The target is probable cytosolic iron-sulfur protein assembly protein CIAO1 homolog isoform X1 from Acropora millepora, possibly a single domain of it.

Target sequence: MSGCLALLQTLKGHQDRIWSLSWNPSGTLLASCSGDKTIRVWGKEDDQWVCKTILEDGHQRTIRSVDWSPSGTCLASASFDATVCIWDNNSGEFESNATLEGHENEVKSVAWSPSGSLIATCGRDKSVWIWEVQEDNEYECASVLHSHSQDVKRVTWHPNKEILASCSYDDTIKFYKEDDDDWSCFDTLEGHEATVWAISFDSTGDKLGAS

Starting antibody Fv, with heavy (HC) and light (LC) chains each numbered sequentially: VH: EVQLQESGPSLVKPSQTLSLTCSVTGDSNIDKQLSWIRKFPGNKLEYMGYIIGPSYTYYHPSLKSRISITRDTSKNQYYLQLNSVTTEDTATYYCARSRLYYWGQGTSVTVSS VL: DIVLTQSPATLSVTPGDSVSLSCRASQSRPRFFHWYQQKSHESPRLLIKYLSTLASGIPSRFSGSGSGTDFTLSINSVETEDFGMYFCQQRRAPRRTFGGGTKLEIK

All structures and outcomes here are computed predictions, untested by experiment.

## Variant 1

Problem: HC I52L/LC A93Y. HC Ile52 rests on the target's Cys141, Ser143 and Val144, and LC Ala93 on its Gln134 and Glu140. (Residues without a chain label are always the target's.) Keep, cut, or indifferent?

Solution: Cut; predicted binding worsens. The variant cannot be placed reliably. Tyrosine may crowd the space alanine filled, but either swap could be responsible.

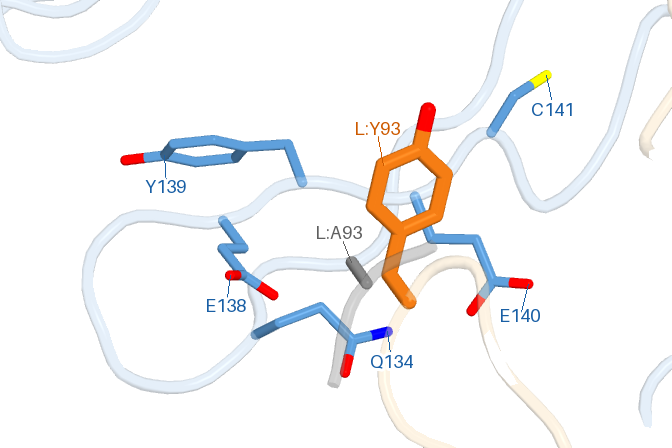
LC A93Y near Gln134 and Glu140, with the old side chain gray, the new one orange and target residues blue. Dashes in these pictures mark polar contacts in a single prediction; the description keeps to bonds found in a majority of the models.

## Variant 2

Problem: HC R99Y/LC R91E. HC Arg99 forms salt bridges with Glu132 and Asp181 and touches Ala142; LC Arg91 bridges to Glu132 and Glu140. Is affinity enhanced over the incumbent, the best design so far?

Solution: No, predicted affinity is greatly diminished, and the pose is uncertain. Removing two positive charges and adding a negative one probably suits this acidic patch poorly.

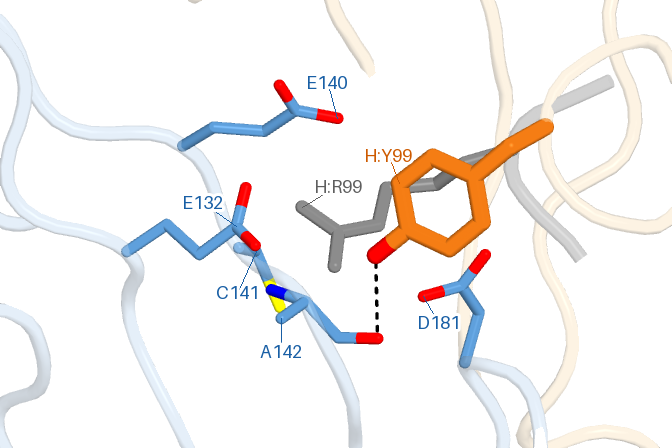
HC R99Y near Glu132, Ala142 and Asp181.

## Variant 3

Problem: HC Ser98 hydrogen-bonds to Asp182. Would HC S98G be a gain or a loss?

Solution: Neither, as predicted. Glycine only grazes Asp181, and HC Arg99 now leans on that residue. The serine's bond seems dispensable.

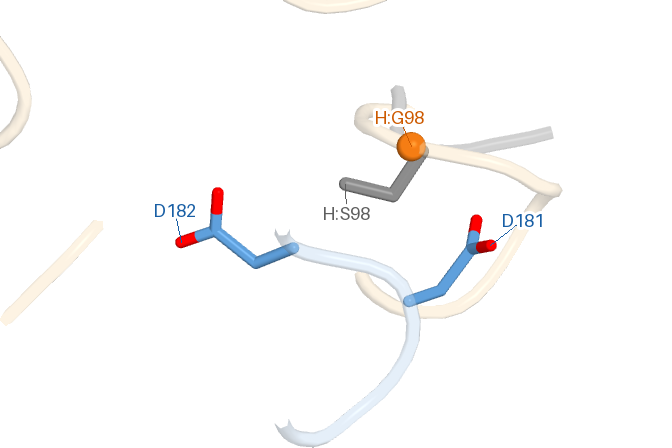
HC S98G beside Asp181 and Asp182.

## Variant 4

Problem: HC P54F/LC R91E. HC Pro54 lies against His146, and LC Arg91 pairs with Glu132 and Glu140. Does this variant bind more tightly?

Solution: No; modelled binding is weaker, with no dependable pose. Repulsion between the new glutamate and those two acids is plausible, though the phenylalanine may contribute.

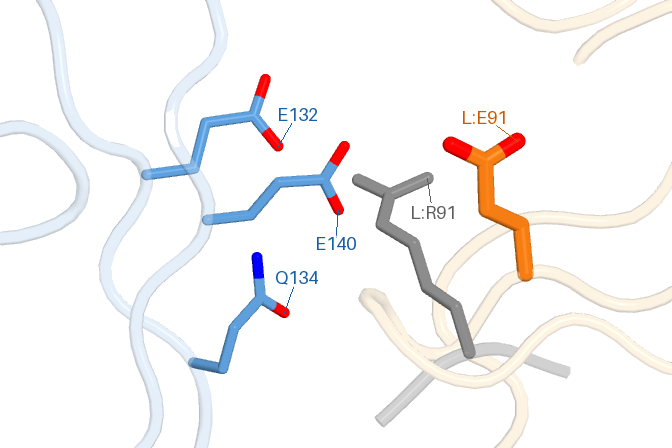
LC R91E near Glu132 and Glu140.

## Variant 5

Problem: LC R91F/A93I replaces the same arginine and the alanine touching Gln134 and Glu140. Does it weaken or strengthen binding?

Solution: It weakens predicted binding greatly. No trustworthy pose emerges, but two bulky hydrophobic groups probably cannot satisfy the carboxylates here.

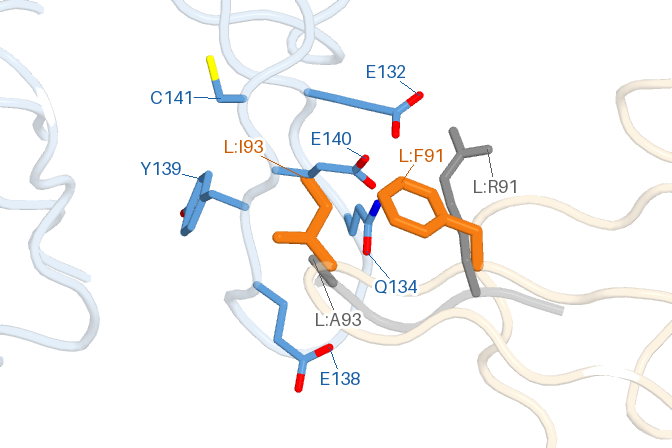
LC R91F/A93I laid onto the earlier design's pose, near Glu132, Gln134 and Glu140.

## Variant 6

Problem: HC S55R/LC R96H. HC Ser55 just brushes Glu104, and LC Arg96 forms a salt bridge with Glu140. Keep, cut, or indifferent?

Solution: Keep; predicted binding improves, making this the incumbent. HC Arg55 and LC His96 barely reach Glu104 and Glu140, respectively. HC Tyr101 gains a hydrogen bond to Asp180, while LC Arg91 loses its bridge to Glu140. These contacts do not explain the gain.

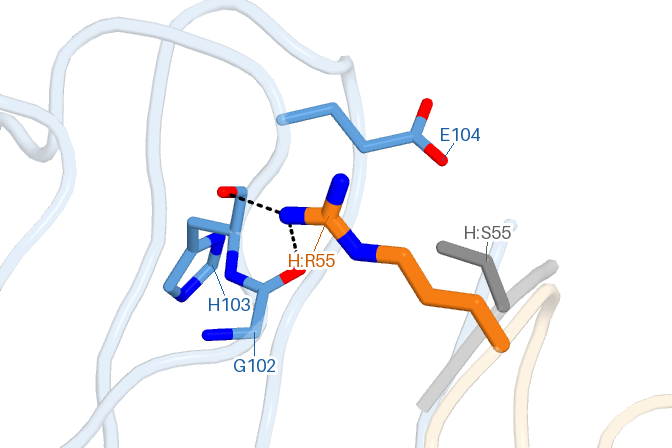
HC S55R near Gly102 and Glu104.

## Variant 7

Problem: HC Tyr101 touches and hydrogen-bonds to Asp180. Does HC Y101R enhance affinity?

Solution: Yes, predicted affinity is enhanced, and the swap is carried forward. Arginine lies against Asp180 and Asp181, forming a salt bridge with the latter. A positive charge likely serves this acidic loop better than a neutral hydroxyl.

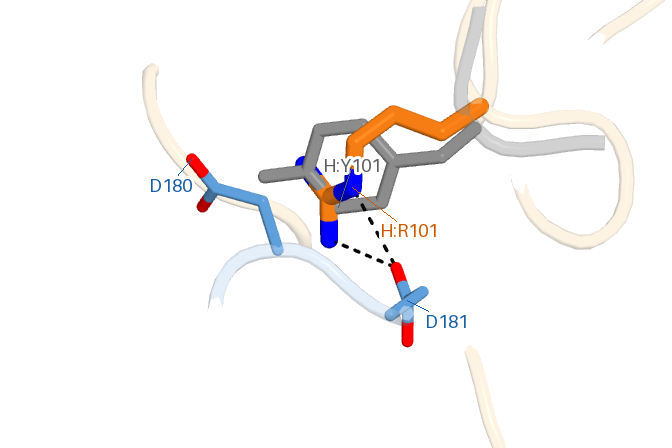
HC Y101R beside Asp180 and Asp181.

## Variant 8

Problem: In the incumbent's model, HC Arg55 now bridges to Glu104. Would HC R55K be a gain or a loss?

Solution: Neither; computed binding is comparable, so arginine stays. Lysine makes the same salt bridge, suggesting that either positive side chain serves.

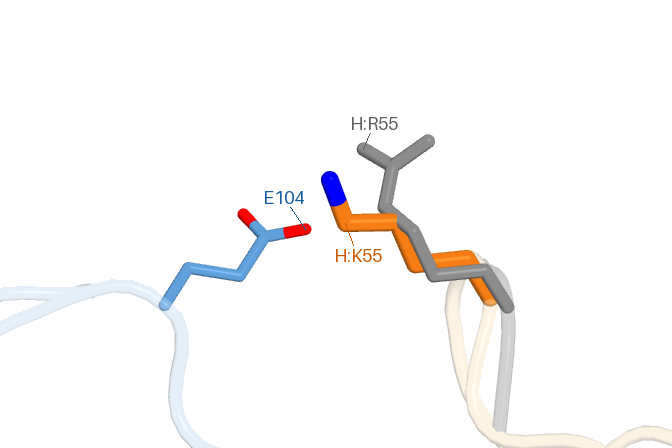
HC R55K beside Glu104.

## Variant 9

Problem: HC I52T/Y102T. HC Ile52 covers the strand from Cys141 to Val144, while HC Tyr102 has no consistent target contact. Does this variant bind more tightly?

Solution: No; predicted binding is weaker. HC Thr52 hydrogen-bonds to the Cys141 backbone but leaves Ala142, and HC Thr102 still has no steady partner. HC Tyr50 and LC His96 lose hydrogen bonds to Glu140. Reduced hydrophobic cover may be the cost, though an indirect effect from HC 102 is possible.

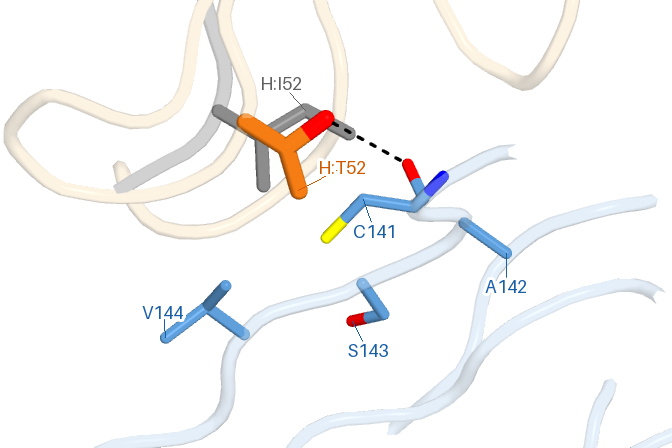
HC I52T along the strand from Cys141 to Val144.

## Variant 10

Problem: LC P30G/R92K. LC Pro30 skims Glu135, and LC Arg92 pairs with Asp136. Do these swaps weaken or strengthen binding?

Solution: They strengthen predicted binding, and both join the incumbent. Lysine keeps the salt bridge and also nestles against Asp136; glycine still hardly meets Glu135. A closer lysine fit or a more flexible loop could account for it.

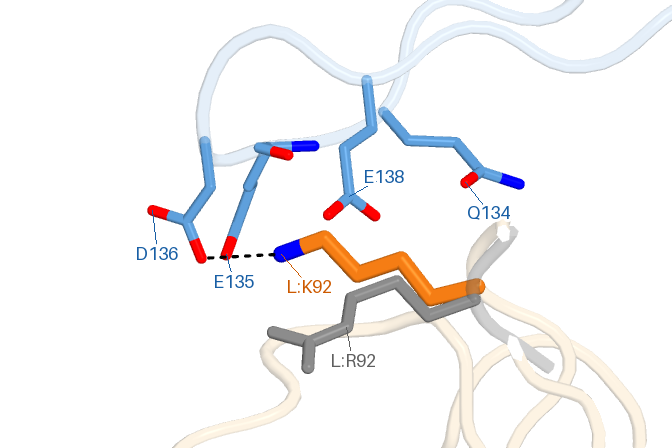
LC R92K near Glu135, Asp136 and Glu138.

## Variant 11

Problem: HC R101Y/LC K49F. HC Arg101 bridges to Asp180 and Asp181, and the framework residue LC Lys49 to Asp181. Keep, cut, or indifferent?

Solution: Cut; predicted binding worsens. Tyrosine touches Asp180 and phenylalanine touches both aspartates, but their salt bridges are gone. As in variant 7, this loop appears to prefer positive charge to aromatic packing.

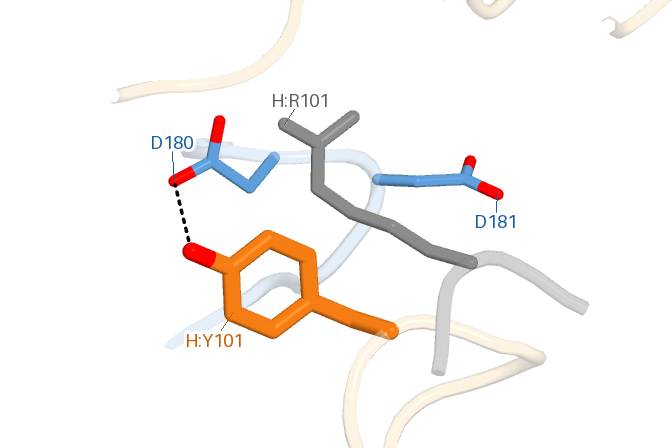
HC R101Y beside Asp180 and Asp181.

## Variant 12

Problem: HC Y58R/LC A93G. HC Tyr58 has no lasting target contact, and the LC Ala93 backbone hydrogen-bonds to Gln134. Is affinity enhanced?

Solution: Yes, in the prediction, and both swaps are retained. HC Arg58 bridges to Glu140, and glycine preserves the backbone bond. The backbones of LC Gly30 and LC Arg31 gain bonds to Glu135, and LC Arg91 bridges to Glu132. The added charge may help, as may a closer approach allowed by glycine.

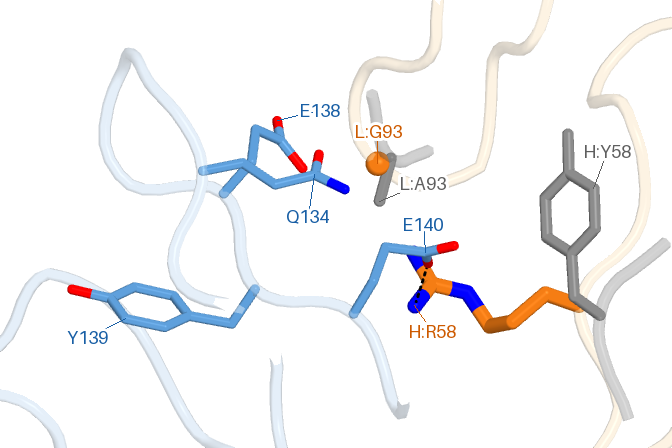
HC Y58R/LC A93G near Gln134, Glu138 and Glu140.

## Variant 13

Problem: HC Y50N/R99Y. HC Tyr50 leans on and hydrogen-bonds to Glu140, and HC Arg99 pairs with Glu132. Would this be a gain or a loss?

Solution: A predicted loss. The shorter asparagine makes no steady contact, and HC Tyr99 sits against Ala142 and Asp181 without a salt bridge. Two glutamates each lose a partner, which probably outweighs the new packing.

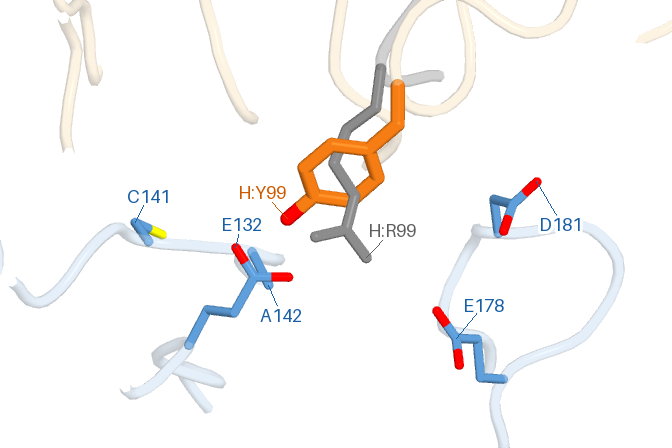
HC R99Y near Glu132, Ala142 and Asp181.

## Variant 14

Problem: HC Q33H/P54R. HC Gln33 has no steady contact in the incumbent, and HC Pro54 rests on His146. Does this variant bind more tightly?

Solution: Yes, it is predicted to bind more tightly and becomes the incumbent. Histidine hydrogen-bonds to the Cys141 backbone and touches Ala142, while arginine bridges to Glu104. HC Ile30 and HC Asp31 gain contacts with His146, Ser143 and Val144. A better grip on the strand and the new charge pair may both help, despite salt bridges lost at HC 58 and HC 101.

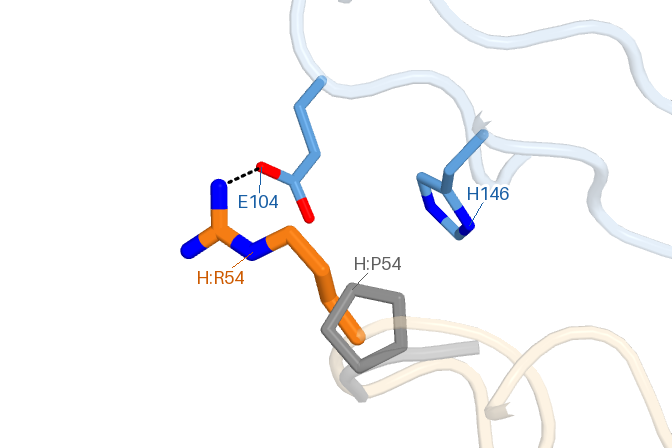
HC P54R near Glu104 and His146.

## Variant 15

Problem: HC R54Y/Y56L. HC Arg54 pairs with Glu104, and HC Tyr56 lies against Gly102, Trp129, Trp131 and Cys141. Do these swaps weaken or strengthen binding?

Solution: They weaken modelled binding. HC Tyr54 touches Glu104 and hydrogen-bonds to His146 and the Asp125 backbone, but leucine keeps only Trp129. The new bonds apparently cannot repay the lost salt bridge and aromatic packing together.

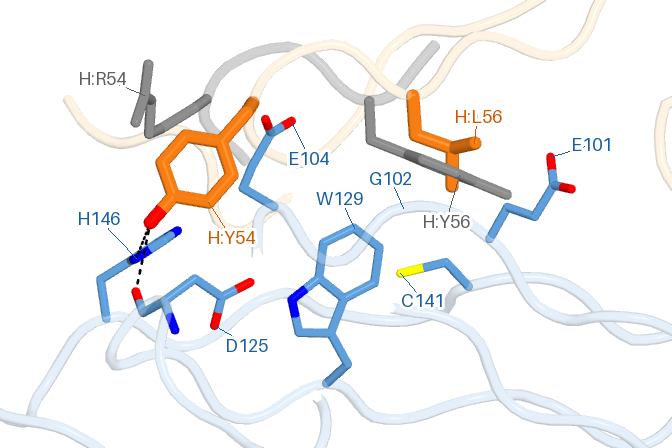
HC R54Y/Y56L near Glu104, Asp125, Trp129 and His146.

## Variant 16

Problem: LC Arg29 forms a salt bridge with Glu135. Your call on LC R29E: keep, cut, or indifferent?

Solution: Indifferent; predicted binding is flat, and arginine stays. Glutamate sits near the like-charged Asp136, and LC Gly30 and LC Phe32 lose contacts with Glu135. The contacts do not explain this tolerance, though solvent may screen the charges.

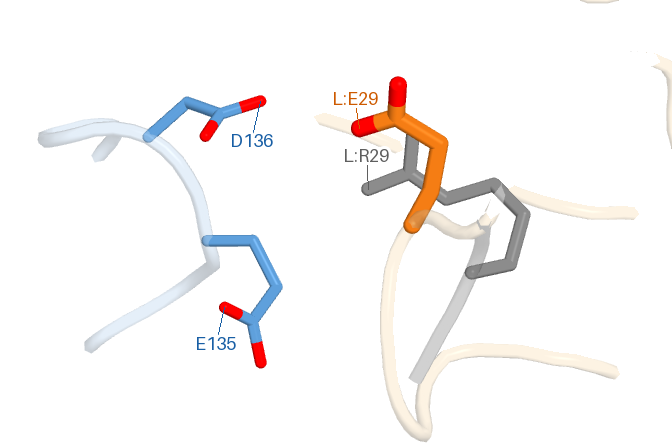
LC R29E near Glu135 and Asp136.

## Variant 17

Problem: HC I52L/LC G93F. HC Ile52 touches Cys141, Ser143 and Val144, and the LC Gly93 backbone bonds to Gln134. Is affinity enhanced?

Solution: No, predicted affinity is diminished. Leucine touches the same residues, and phenylalanine keeps the backbone bond while pressing on Glu140. However, LC Arg91 loses its bridges to Glu132 and Glu140, and HC Arg58 its bridge to Glu138. The ring may displace these charges, consistent with variants 1 and 5, although bulk at LC 93 is never tested alone.

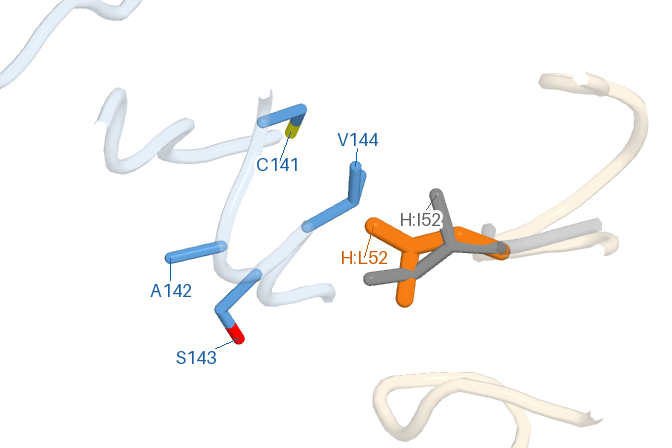
HC I52L along the strand from Cys141 to Val144.

## What the target favors

The overall best is variant 14, which carries HC Q33H/P54R/S55R/Y58R/Y101R and LC P30G/R92K/A93G/R96H. It has a confidently modelled interface and is predicted to bind far better than the start.

Final sequence: VH: EVQLQESGPSLVKPSQTLSLTCSVTGDSNIDKHLSWIRKFPGNKLEYMGYIIGRRYTRYHPSLKSRISITRDTSKNQYYLQLNSVTTEDTATYYCARSRLRYWGQGTSVTVSS VL: DIVLTQSPATLSVTPGDSVSLSCRASQSRGRFFHWYQQKSHESPRLLIKYLSTLASGIPSRFSGSGSGTDFTLSINSVETEDFGMYFCQQRKGPRHTFGGGTKLEIK

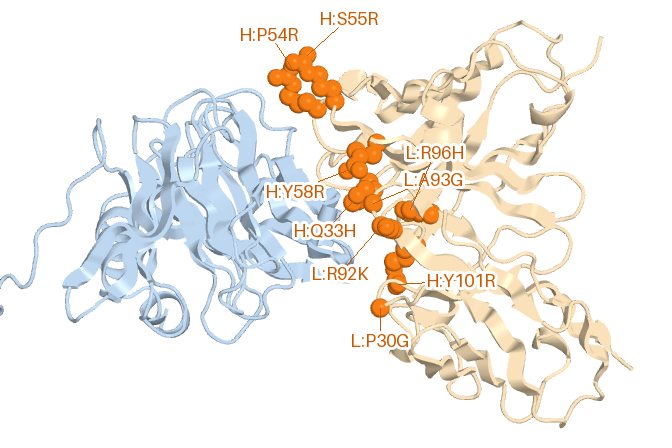
The final complex, with the target pale blue, the binder pale orange and the changed side chains as orange spheres.

The predictions favor positive side chains facing the target's acids. HC Arg99 and LC Arg91 meet Glu132 and Glu140, while HC Arg101 and LC Lys49 meet Asp180 and Asp181. HC Arg54 and either arginine or lysine at HC 55 pair with Glu104, LC Lys92 with Asp136, and HC Arg58 with Glu138. Only the gain from HC Arg101 is isolated by a single swap; the others are inferred from pairs.

Between these charges, the models favor isoleucine at HC 52 on the Cys141 to Val144 strand, histidine at HC 33 bonding to its backbone, tyrosine at HC 50 on Glu140, and tyrosine at HC 56 against Trp129 and Trp131. LC 93 seems best kept small, while HC 98 and LC 29 tolerate the swaps tried. The predictions argue against acid at LC 91, bulk at LC 93, smaller side chains at HC 50, 52 and 56, and trading central salt bridges for aromatic rings.